Walking a minibinder across a ribbon-helix-helix protein

The target is a predicted DNA-binding protein from Rhodospirillaceae that contains a ribbon-helix-helix domain.

Target sequence: MTIRKRSIVIAGHPTSVSLEDAFWDALADIARAEGRAVADIVTEVDARRAVEPASGPGNLSSALRVHILTWWRAQSRLVDPTTPPPPGDPLPSTDTPASRV

Starting design: SPAEMQFYVEDLQFFIDNLKRGPNAPGAPKMRRLLIALLSYVKEREEELTGEQRRIVRRVERELAAV

Structure prediction before any mutation:
Amino acid sequence: MTIRKRSIVIAGHPTSVSLEDAFWDALADIARAEGRAVADIVTEVDARRAVEPASGPGNLSSALRVHILTWWRAQSRLVDPTTPPPPGDPLPSTDTPASRV
Amino acid sequence: SPAEMQFYVEDLQFFIDNLKRGPNAPGAPKMRRLLIALLSYVKEREEELTGEQRRIVRRVERELAAV
């Protein structure tokens, strides 16, 4: 697998993001499922990462991999397509993460 | 970081188990691609893994080849 570097503008700042193609594809799938641009998801993950205490100033690429894997694990808990997904909000923390940016 | 690597190792186990249970599920091709990419990422950073984590990674790699 080859890591691909892309420049994403976050709050007016070009930011370099390096992810494997499969992670880029998975991120595009999340964007499509949520009706959002990839850049908007990246911006949200970056902002959420900055709000978390500095328990490790992991780079943005690491935070994106964690986000993508967490999202896909949640989808994979419904691995059998004959089982409809729950109608509720499956993953939110007890916080309102999107609004804290 | 050690916590990040442990998270990835757990993800590898989760995804391989799902592929083995449902190799024909609609999401299986994407899950396989993601698992392959994660394996590649983790293998490039073997020095960050414990011996136990390395054994788990090699098991997942063998199981993926069999799926």
């Amino acid at each position: 697998m080859t890591i691909r570097k892309r420049s994403i503008v976050i709050a007016g700042h070009p930011t370099s993001v390096s992810l494997e193609d499969a992670f880029w594809d998975a991120l595009a799938d999340i964007a499509r499922a949520e009706g959002r641009a990839v850049a908007d998801i990246v911006t949200e993950v970056d902002a959420r990462r900055a709000v978390e205490p500095a328990s490790g100033p992991g780079n943005l690429s690491s935070a994106l991999r964690v986000h993508i894997l967490t999202w896909w694990r949640a989808q994979s808990r419904l691995v059998d397509p004959t089982t409809p997904p729950p109608p509720g909000d499956p993953l939110p923390s007890t916080d309102t993460p999107a609004s804290r940016v | 970081s050690p916590a990040e690597m442990q998270f990835y190792v757990e993800d590898l186990q989760f995804f391989i188990d799902n592929l083995k249970r449902g190799p024909n599920a609609p999401g299986a091709p994407k899950m396989r691609r993601l698992l392959i990419a994660l394996l590649s990422y983790v293998k490039e950073r073997e020095e960050e893994l414990t011996g136990e984590q390395r054994r788990i990674v090699r098991r997942v790699e063998r199981e993926l080849a069999a799926v």

The 67-residue binder lays two helices against a mostly helical surface. Its Phe7, Tyr8, Phe15, Leu34 and Leu38 gather around target Leu69, part of a hydrophobic patch with Phe23 and Trp72. Binder Asp11, Lys30 and Arg33 form salt bridges with target Arg73, Asp29 and Asp25, respectively.

Nothing here is measured: every structure and outcome comes from computer prediction. Each step modifies the best design so far, called the reference.

Step 1. The replacements are Phe14Tyr, Pro26Asn, Leu34Met and Ala37Pro. Phe14 touches target Arg73, Ser76 and Arg77; Leu34 touches target Phe23, Ala26, Leu69 and Trp72; Ala37 meets target Glu20 and Phe23; Pro26 has no steady partner. What the set does, basically, is sharply reduce predicted binding. No reliable pose emerges. Proline inside the second helix is a plausible culprit, since it interrupts backbone hydrogen bonding.

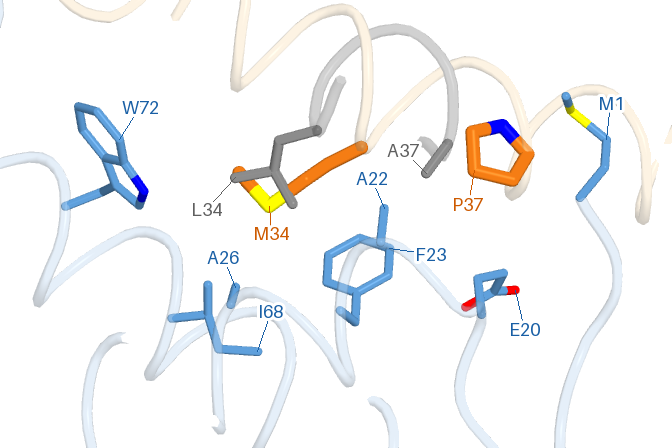
Leu34Met and Ala37Pro near target Glu20, Phe23 and Trp72, with old side chains gray, new ones orange and target residues blue. These views use one predicted model apiece and draw its polar contacts as dashes; only those that persist from model to model count as bonds in the text.

Step 2. Asp11Lys changes the partner of target Arg73, and Leu34Tyr changes a leucine in the hydrophobic patch. For this variant, predicted affinity declines steeply, and the binder's placement is uncertain. Lysine may turn attraction to Arg73 into repulsion, though the tyrosine could also contribute.

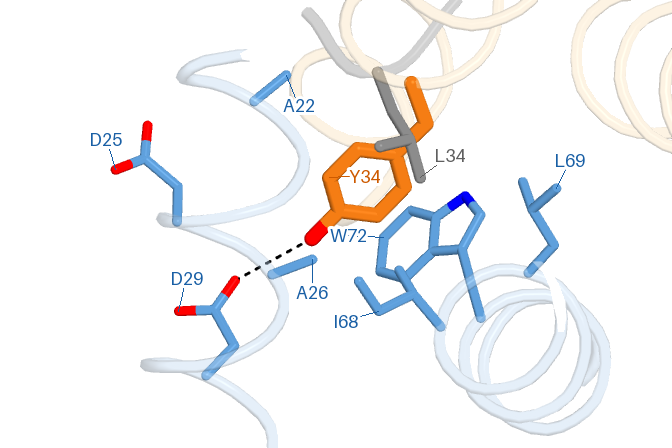
Leu34Tyr near target Ala26, Leu69 and Trp72.

Step 3. Asn18Asp, Leu34Val, Leu38Tyr and Ser40Asp come together. Asn18 grazes target Ser76, both leucines touch target Phe23 and Leu69, and Ser40 meets target Met1. Set against the reference, this variant is predicted to be a far weaker binder. With no dependable pose, disrupted packing at the two leucine positions is only a guess.

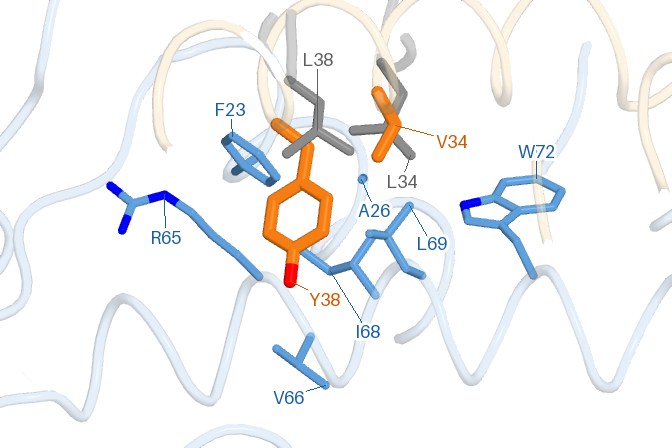
Leu34Val and Leu38Tyr near target Phe23 and Leu69.

Step 4. The replacements are Phe15Leu, Tyr41His and Ala66Asn. Phe15 touches target Leu69, Trp72 and Arg73, Tyr41 hydrogen-bonds to target Arg65, and Ala66 has no lasting contact. Their combined effect is to reduce predicted binding. The pose shifts, Leu15 keeps only Leu69, and His41 touches Arg65 without the hydrogen bond. These losses may outweigh new contacts from binder Met31 and Leu34 to target Trp72 and Ala22.

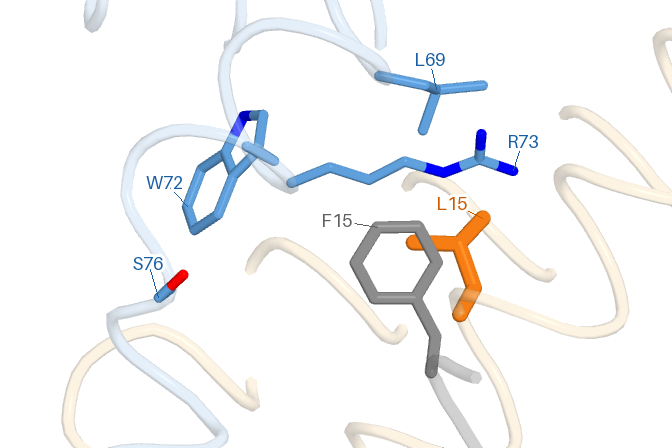
Phe15Leu near target Leu69, Trp72 and Arg73.

Step 5. Phe14His and Tyr41His change the rings beside target Arg73 and Arg65. For this pair, predicted affinity improves, and it becomes the reference. Both histidines stay against their arginines, while His14 hydrogen-bonds to target Ser76 and His41 to target Glu20. Small polar rings may suit these polar edges, although neither replacement can take the credit alone.

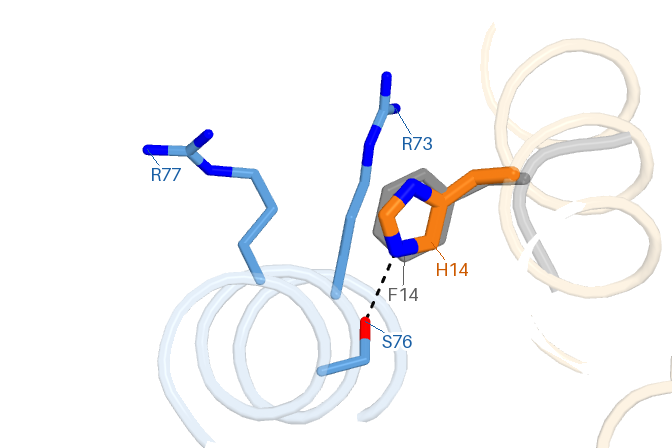
Phe14His near target Arg73, Ser76 and Arg77.

Step 6. Asn18Gln lengthens a side chain that brushes target Ser76, and Gly27Arg adds one where there is no steady contact. The variant is predicted to bind about as well as the reference, which stays. Arg27 and binder Met31 now reach target Trp72, while Gln18 finds no regular partner. Added contact evidently need not improve the prediction.

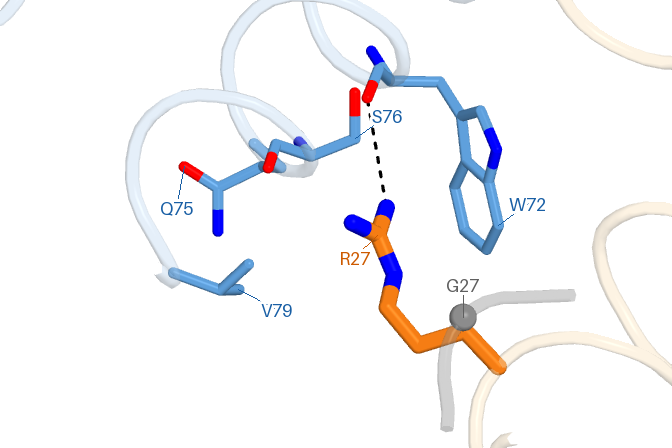
Gly27Arg near target Trp72, Gln75 and Ser76.

Step 7. The replacements are Tyr8Phe, His14Phe, Asn18Gln and Glu44Ala. Tyr8 touches target Arg65 and Leu69, His14 bonds to target Ser76, Asn18 grazes that serine, and Glu44 has no steady partner. Together they leave predicted binding about as it was, and none is kept. Phe8 adds target Val66 and binder Leu34 adds target Ile68, perhaps offsetting the hydrogen bond that Phe14 cannot make.

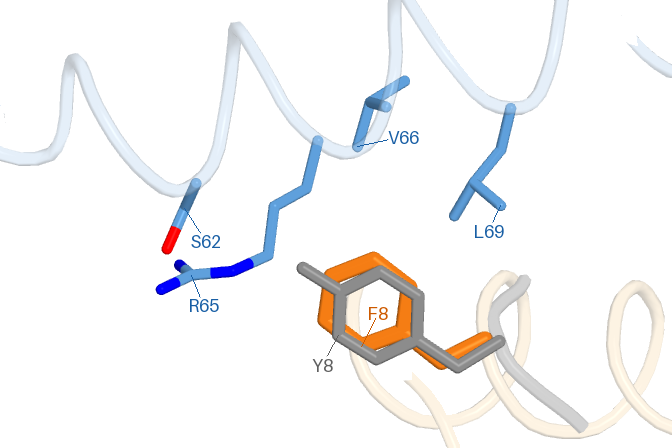
Tyr8Phe near target Arg65, Val66 and Leu69.

Step 8. Phe15Leu, Asn18Gln, Gly27Arg and Glu47Ser come together. Phe15 spans target Leu69, Trp72 and Arg73, Asn18 skims target Ser76, and the others make no steady contact. Predicted affinity improves, and all four enter the reference. Arg27 and binder Met31 lie against Trp72, Leu15 only grazes Leu69, and His14 loses its bond to Ser76. Since Asn18Gln with Gly27Arg is neutral in step 6, Leu15 or Ser47 probably matters, perhaps in combination with them. The contacts do not show how.

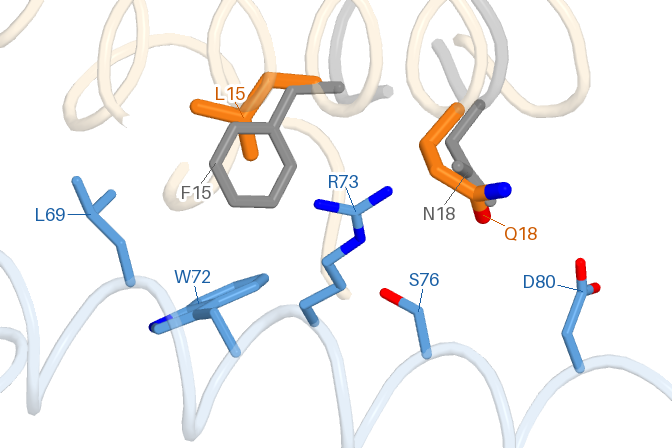
Phe15Leu and Asn18Gln near target Leu69, Trp72, Ser76 and Asp80.

Step 9. The replacements are Glu4Asp, Lys30Arg and Leu38Phe. Glu4 hydrogen-bonds to target Ser62, Lys30 meets target Asp29 and Trp72, and Leu38 touches target Phe23 and Leu69. This variant is a much weaker predicted binder than the reference. The shorter Asp4 misses Ser62, Arg30 keeps the salt bridge but leaves Trp72, and Phe38 adds target Arg65. The pose shifts, and binder Phe7, Tyr8 and Leu34 all lose Leu69, a likely cost.

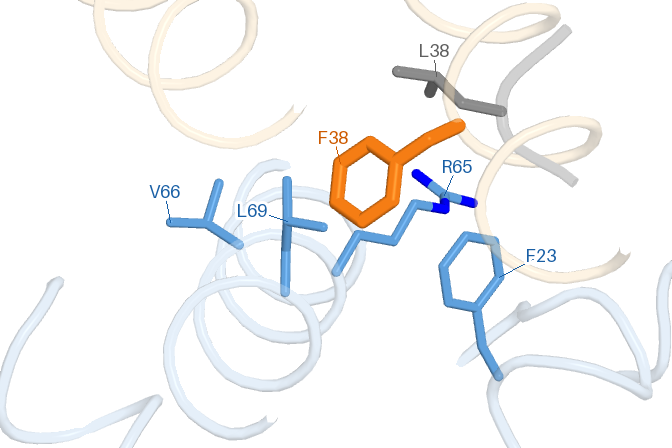
Leu38Phe near target Phe23, Arg65 and Leu69.

Step 10. His14Lys, Arg33Tyr and Ser40Leu alter residues touching target Arg73, Asp25 and Met1, respectively. What they do is greatly reduce modelled binding. No convincing pose remains, but charge offers a possible reason: lysine would sit near positive Arg73, and tyrosine cannot form a salt bridge with Asp25.

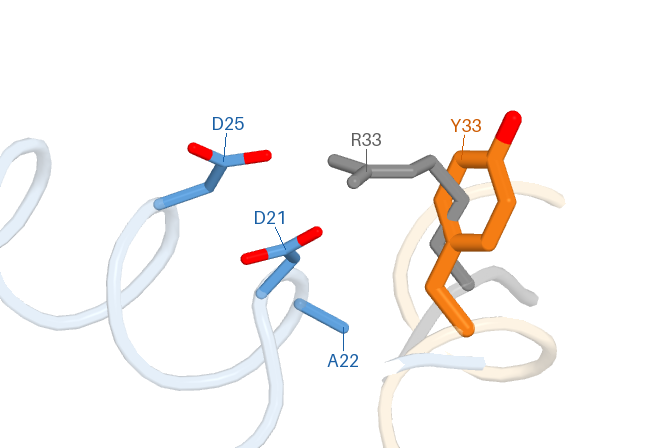
Arg33Tyr near target Asp21, Ala22 and Asp25.

Step 11. Glu4Gln changes the partner of target Ser62, and Leu34Trp changes the residue among target Ala22, Phe23, Leu69 and Trp72. For this variant, predicted affinity falls sharply, with no trustworthy placement. Tryptophan may be too bulky here, though the lost charge at position 4 could also matter.

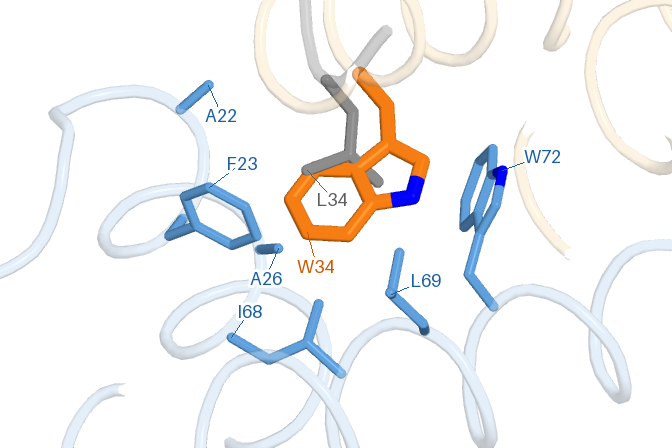
Leu34Trp near target Phe23, Leu69 and Trp72.

Step 12. The replacements are Glu4Arg, Phe7Leu, Leu34Met and Ala37Arg. Glu4 bonds to target Ser62, Phe7 covers target Val66 and Leu69, and Leu34 and Ala37 flank target Phe23. The variant is expected to bind far more weakly than the reference, and its pose is unresolved. Arginine may crowd the space that Ala37 fills, among several possible causes.

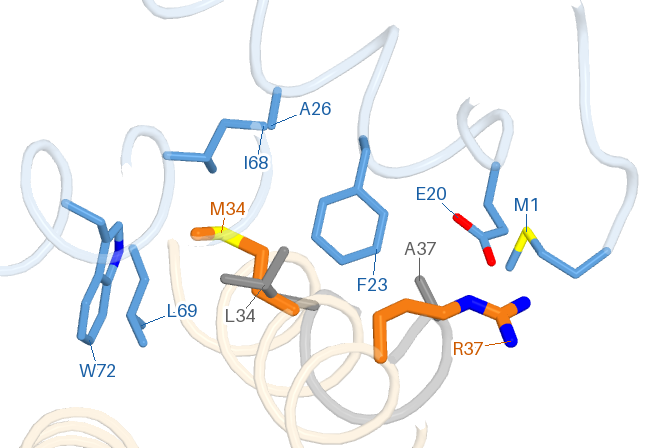
Leu34Met and Ala37Arg near target Glu20, Phe23 and Leu69.

Step 13. Tyr8Phe and His14Phe return as a pair, changing residues that touch target Arg65 and Leu69, and Arg73, respectively. Their effect is to reduce predicted binding. Yet Phe8 adds target Val66 and Phe14 adds target Ser76, so the contacts do not explain the decline. The neutral result in step 7 may depend on its different surrounding sequence.

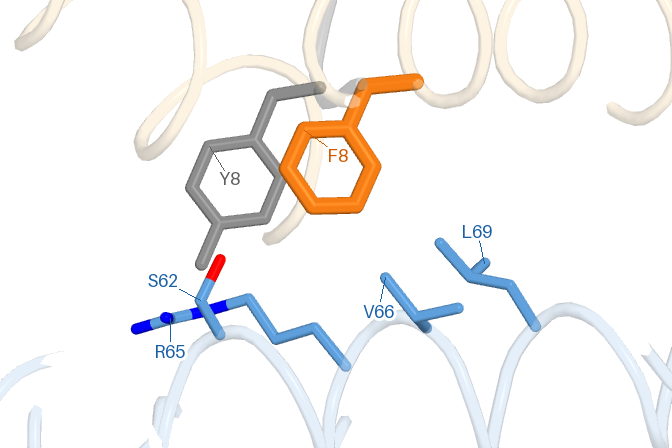
Tyr8Phe near target Ser62, Arg65, Val66 and Leu69.

Step 14. Glu4Ala, Tyr8His, Leu34Tyr and Leu38Phe come together. Glu4 bonds to target Ser62, and the other three all touch target Leu69. Predicted affinity holds roughly steady, and the reference stays. Ala4 and His8 make no steady contact, and Phe38 trades Leu69 for target Arg65. Tyr34, however, fits against target Phe23, Ile68, Leu69 and Trp72 and hydrogen-bonds to the backbone of Arg65 and Leu69, which may compensate. Its tolerance here casts more suspicion on Asp11Lys in step 2.

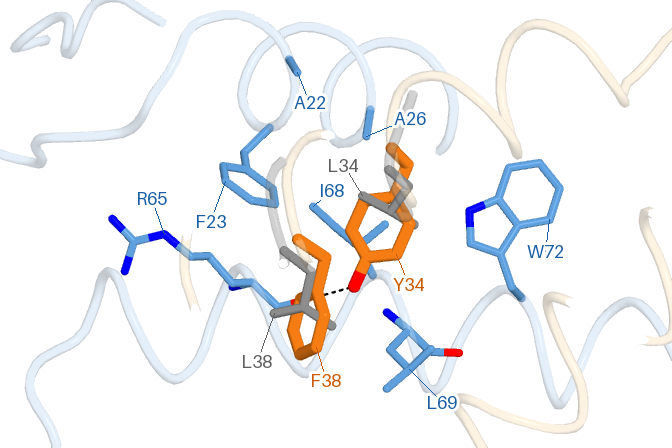
Leu34Tyr and Leu38Phe near target Phe23, Arg65, Ile68 and Leu69.

Step 15. Glu4Lys and His14Phe change the partners of target Ser62 and Arg73. Against the reference, this is a far weaker predicted binder. Lys4 touches target Pro57 instead, Phe14 adds target Ser76, and binder Phe7, Tyr8 and Leu34 lose target Leu69. The same loss accompanies Glu4Asp in step 9, suggesting that Glu4 helps seat the binder.

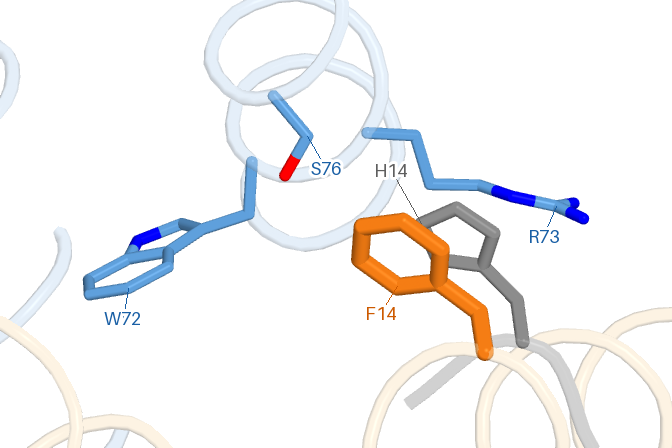
His14Phe near target Trp72, Arg73 and Ser76.

Step 16. The replacements are Glu4His, Tyr8Ile and Ile36Val. Glu4 bonds to target Ser62, Tyr8 touches target Arg65 and Leu69, and Ile36 meets target Met1. What they do is cut predicted binding severely, leaving no credible pose. Losing the glutamate and the ring together may loosen the first helix, with nothing like the Tyr34 of step 14 to compensate.

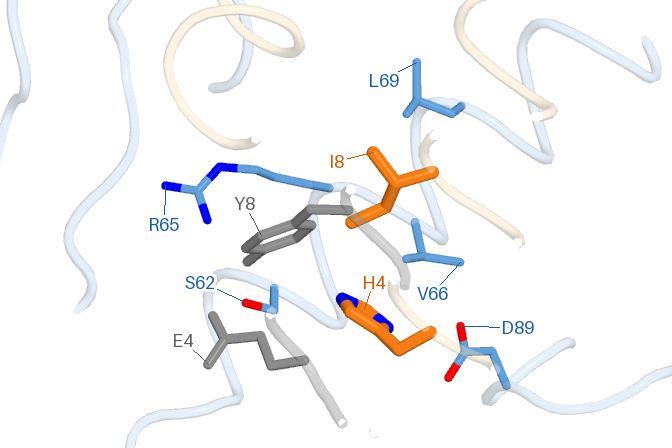
Tyr8Ile and Glu4His near target Ser62, Arg65 and Leu69.

Step 17. His14Phe, Met31Ala and Glu44Ala come together. His14 touches target Arg73, Met31 touches target Trp72, and Glu44 has no steady partner. For this variant, predicted affinity improves, and all three are kept. Phe14 adds target Ser76 and Thr83. Ala31 still meets Trp72, now joined by binder Leu15 and a hydrogen bond from Gln18, although Leu34 loses target Leu69. The smaller alanine may let its neighbours close around the tryptophan, but no variant isolates that effect.

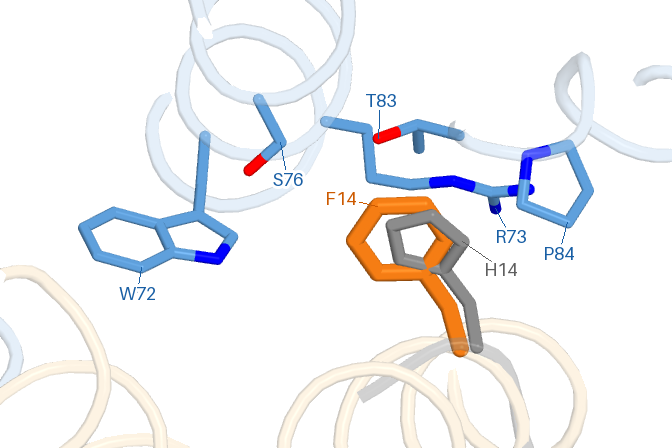
His14Phe near target Trp72, Arg73, Ser76 and Thr83, with the old binder laid onto the new pose.

The design from step 17 is the best overall, with a confidently modelled interface and far better predicted binding than the start. It carries Phe15Leu, Asn18Gln, Gly27Arg, Met31Ala, Tyr41His, Glu44Ala and Glu47Ser, and position 14 is phenylalanine again.

Final design: SPAEMQFYVEDLQFLIDQLKRGPNAPRAPKARRLLIALLSHVKARESELTGEQRRIVRRVERELAAV

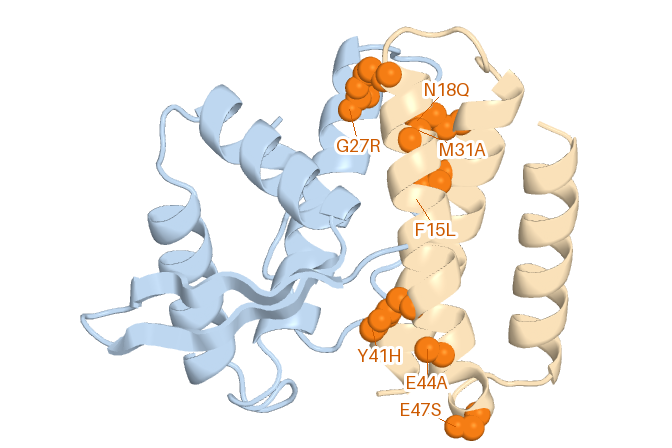
The final complex, with the target pale blue, the binder pale orange and side chains that differ from the start as orange spheres.

The predictions favor a hydrophobic centre: binder Phe7, Tyr8 and Leu38 over target Leu69, with Leu34 and a small Ala37 against target Phe23. They also favor surrounding target Trp72 with compact Leu15 and Ala31 and the longer, polar Gln18, Arg27 and Lys30. Position 14 takes histidine or phenylalanine beside target Arg73, depending on its context, and position 41 takes a ring against target Arg65.

Around the rim, the predictions favor complementary partners: Glu4 for target Ser62, Asp11 for target Arg73, Lys30 for target Asp29 and Arg33 for target Asp25. They disfavor designs with positive charge at 4, 11 or 14, proline or arginine at 37, or valine, methionine or tryptophan at 34. Because every replacement comes in a group, these are predicted tendencies, and no single residue's contribution is established.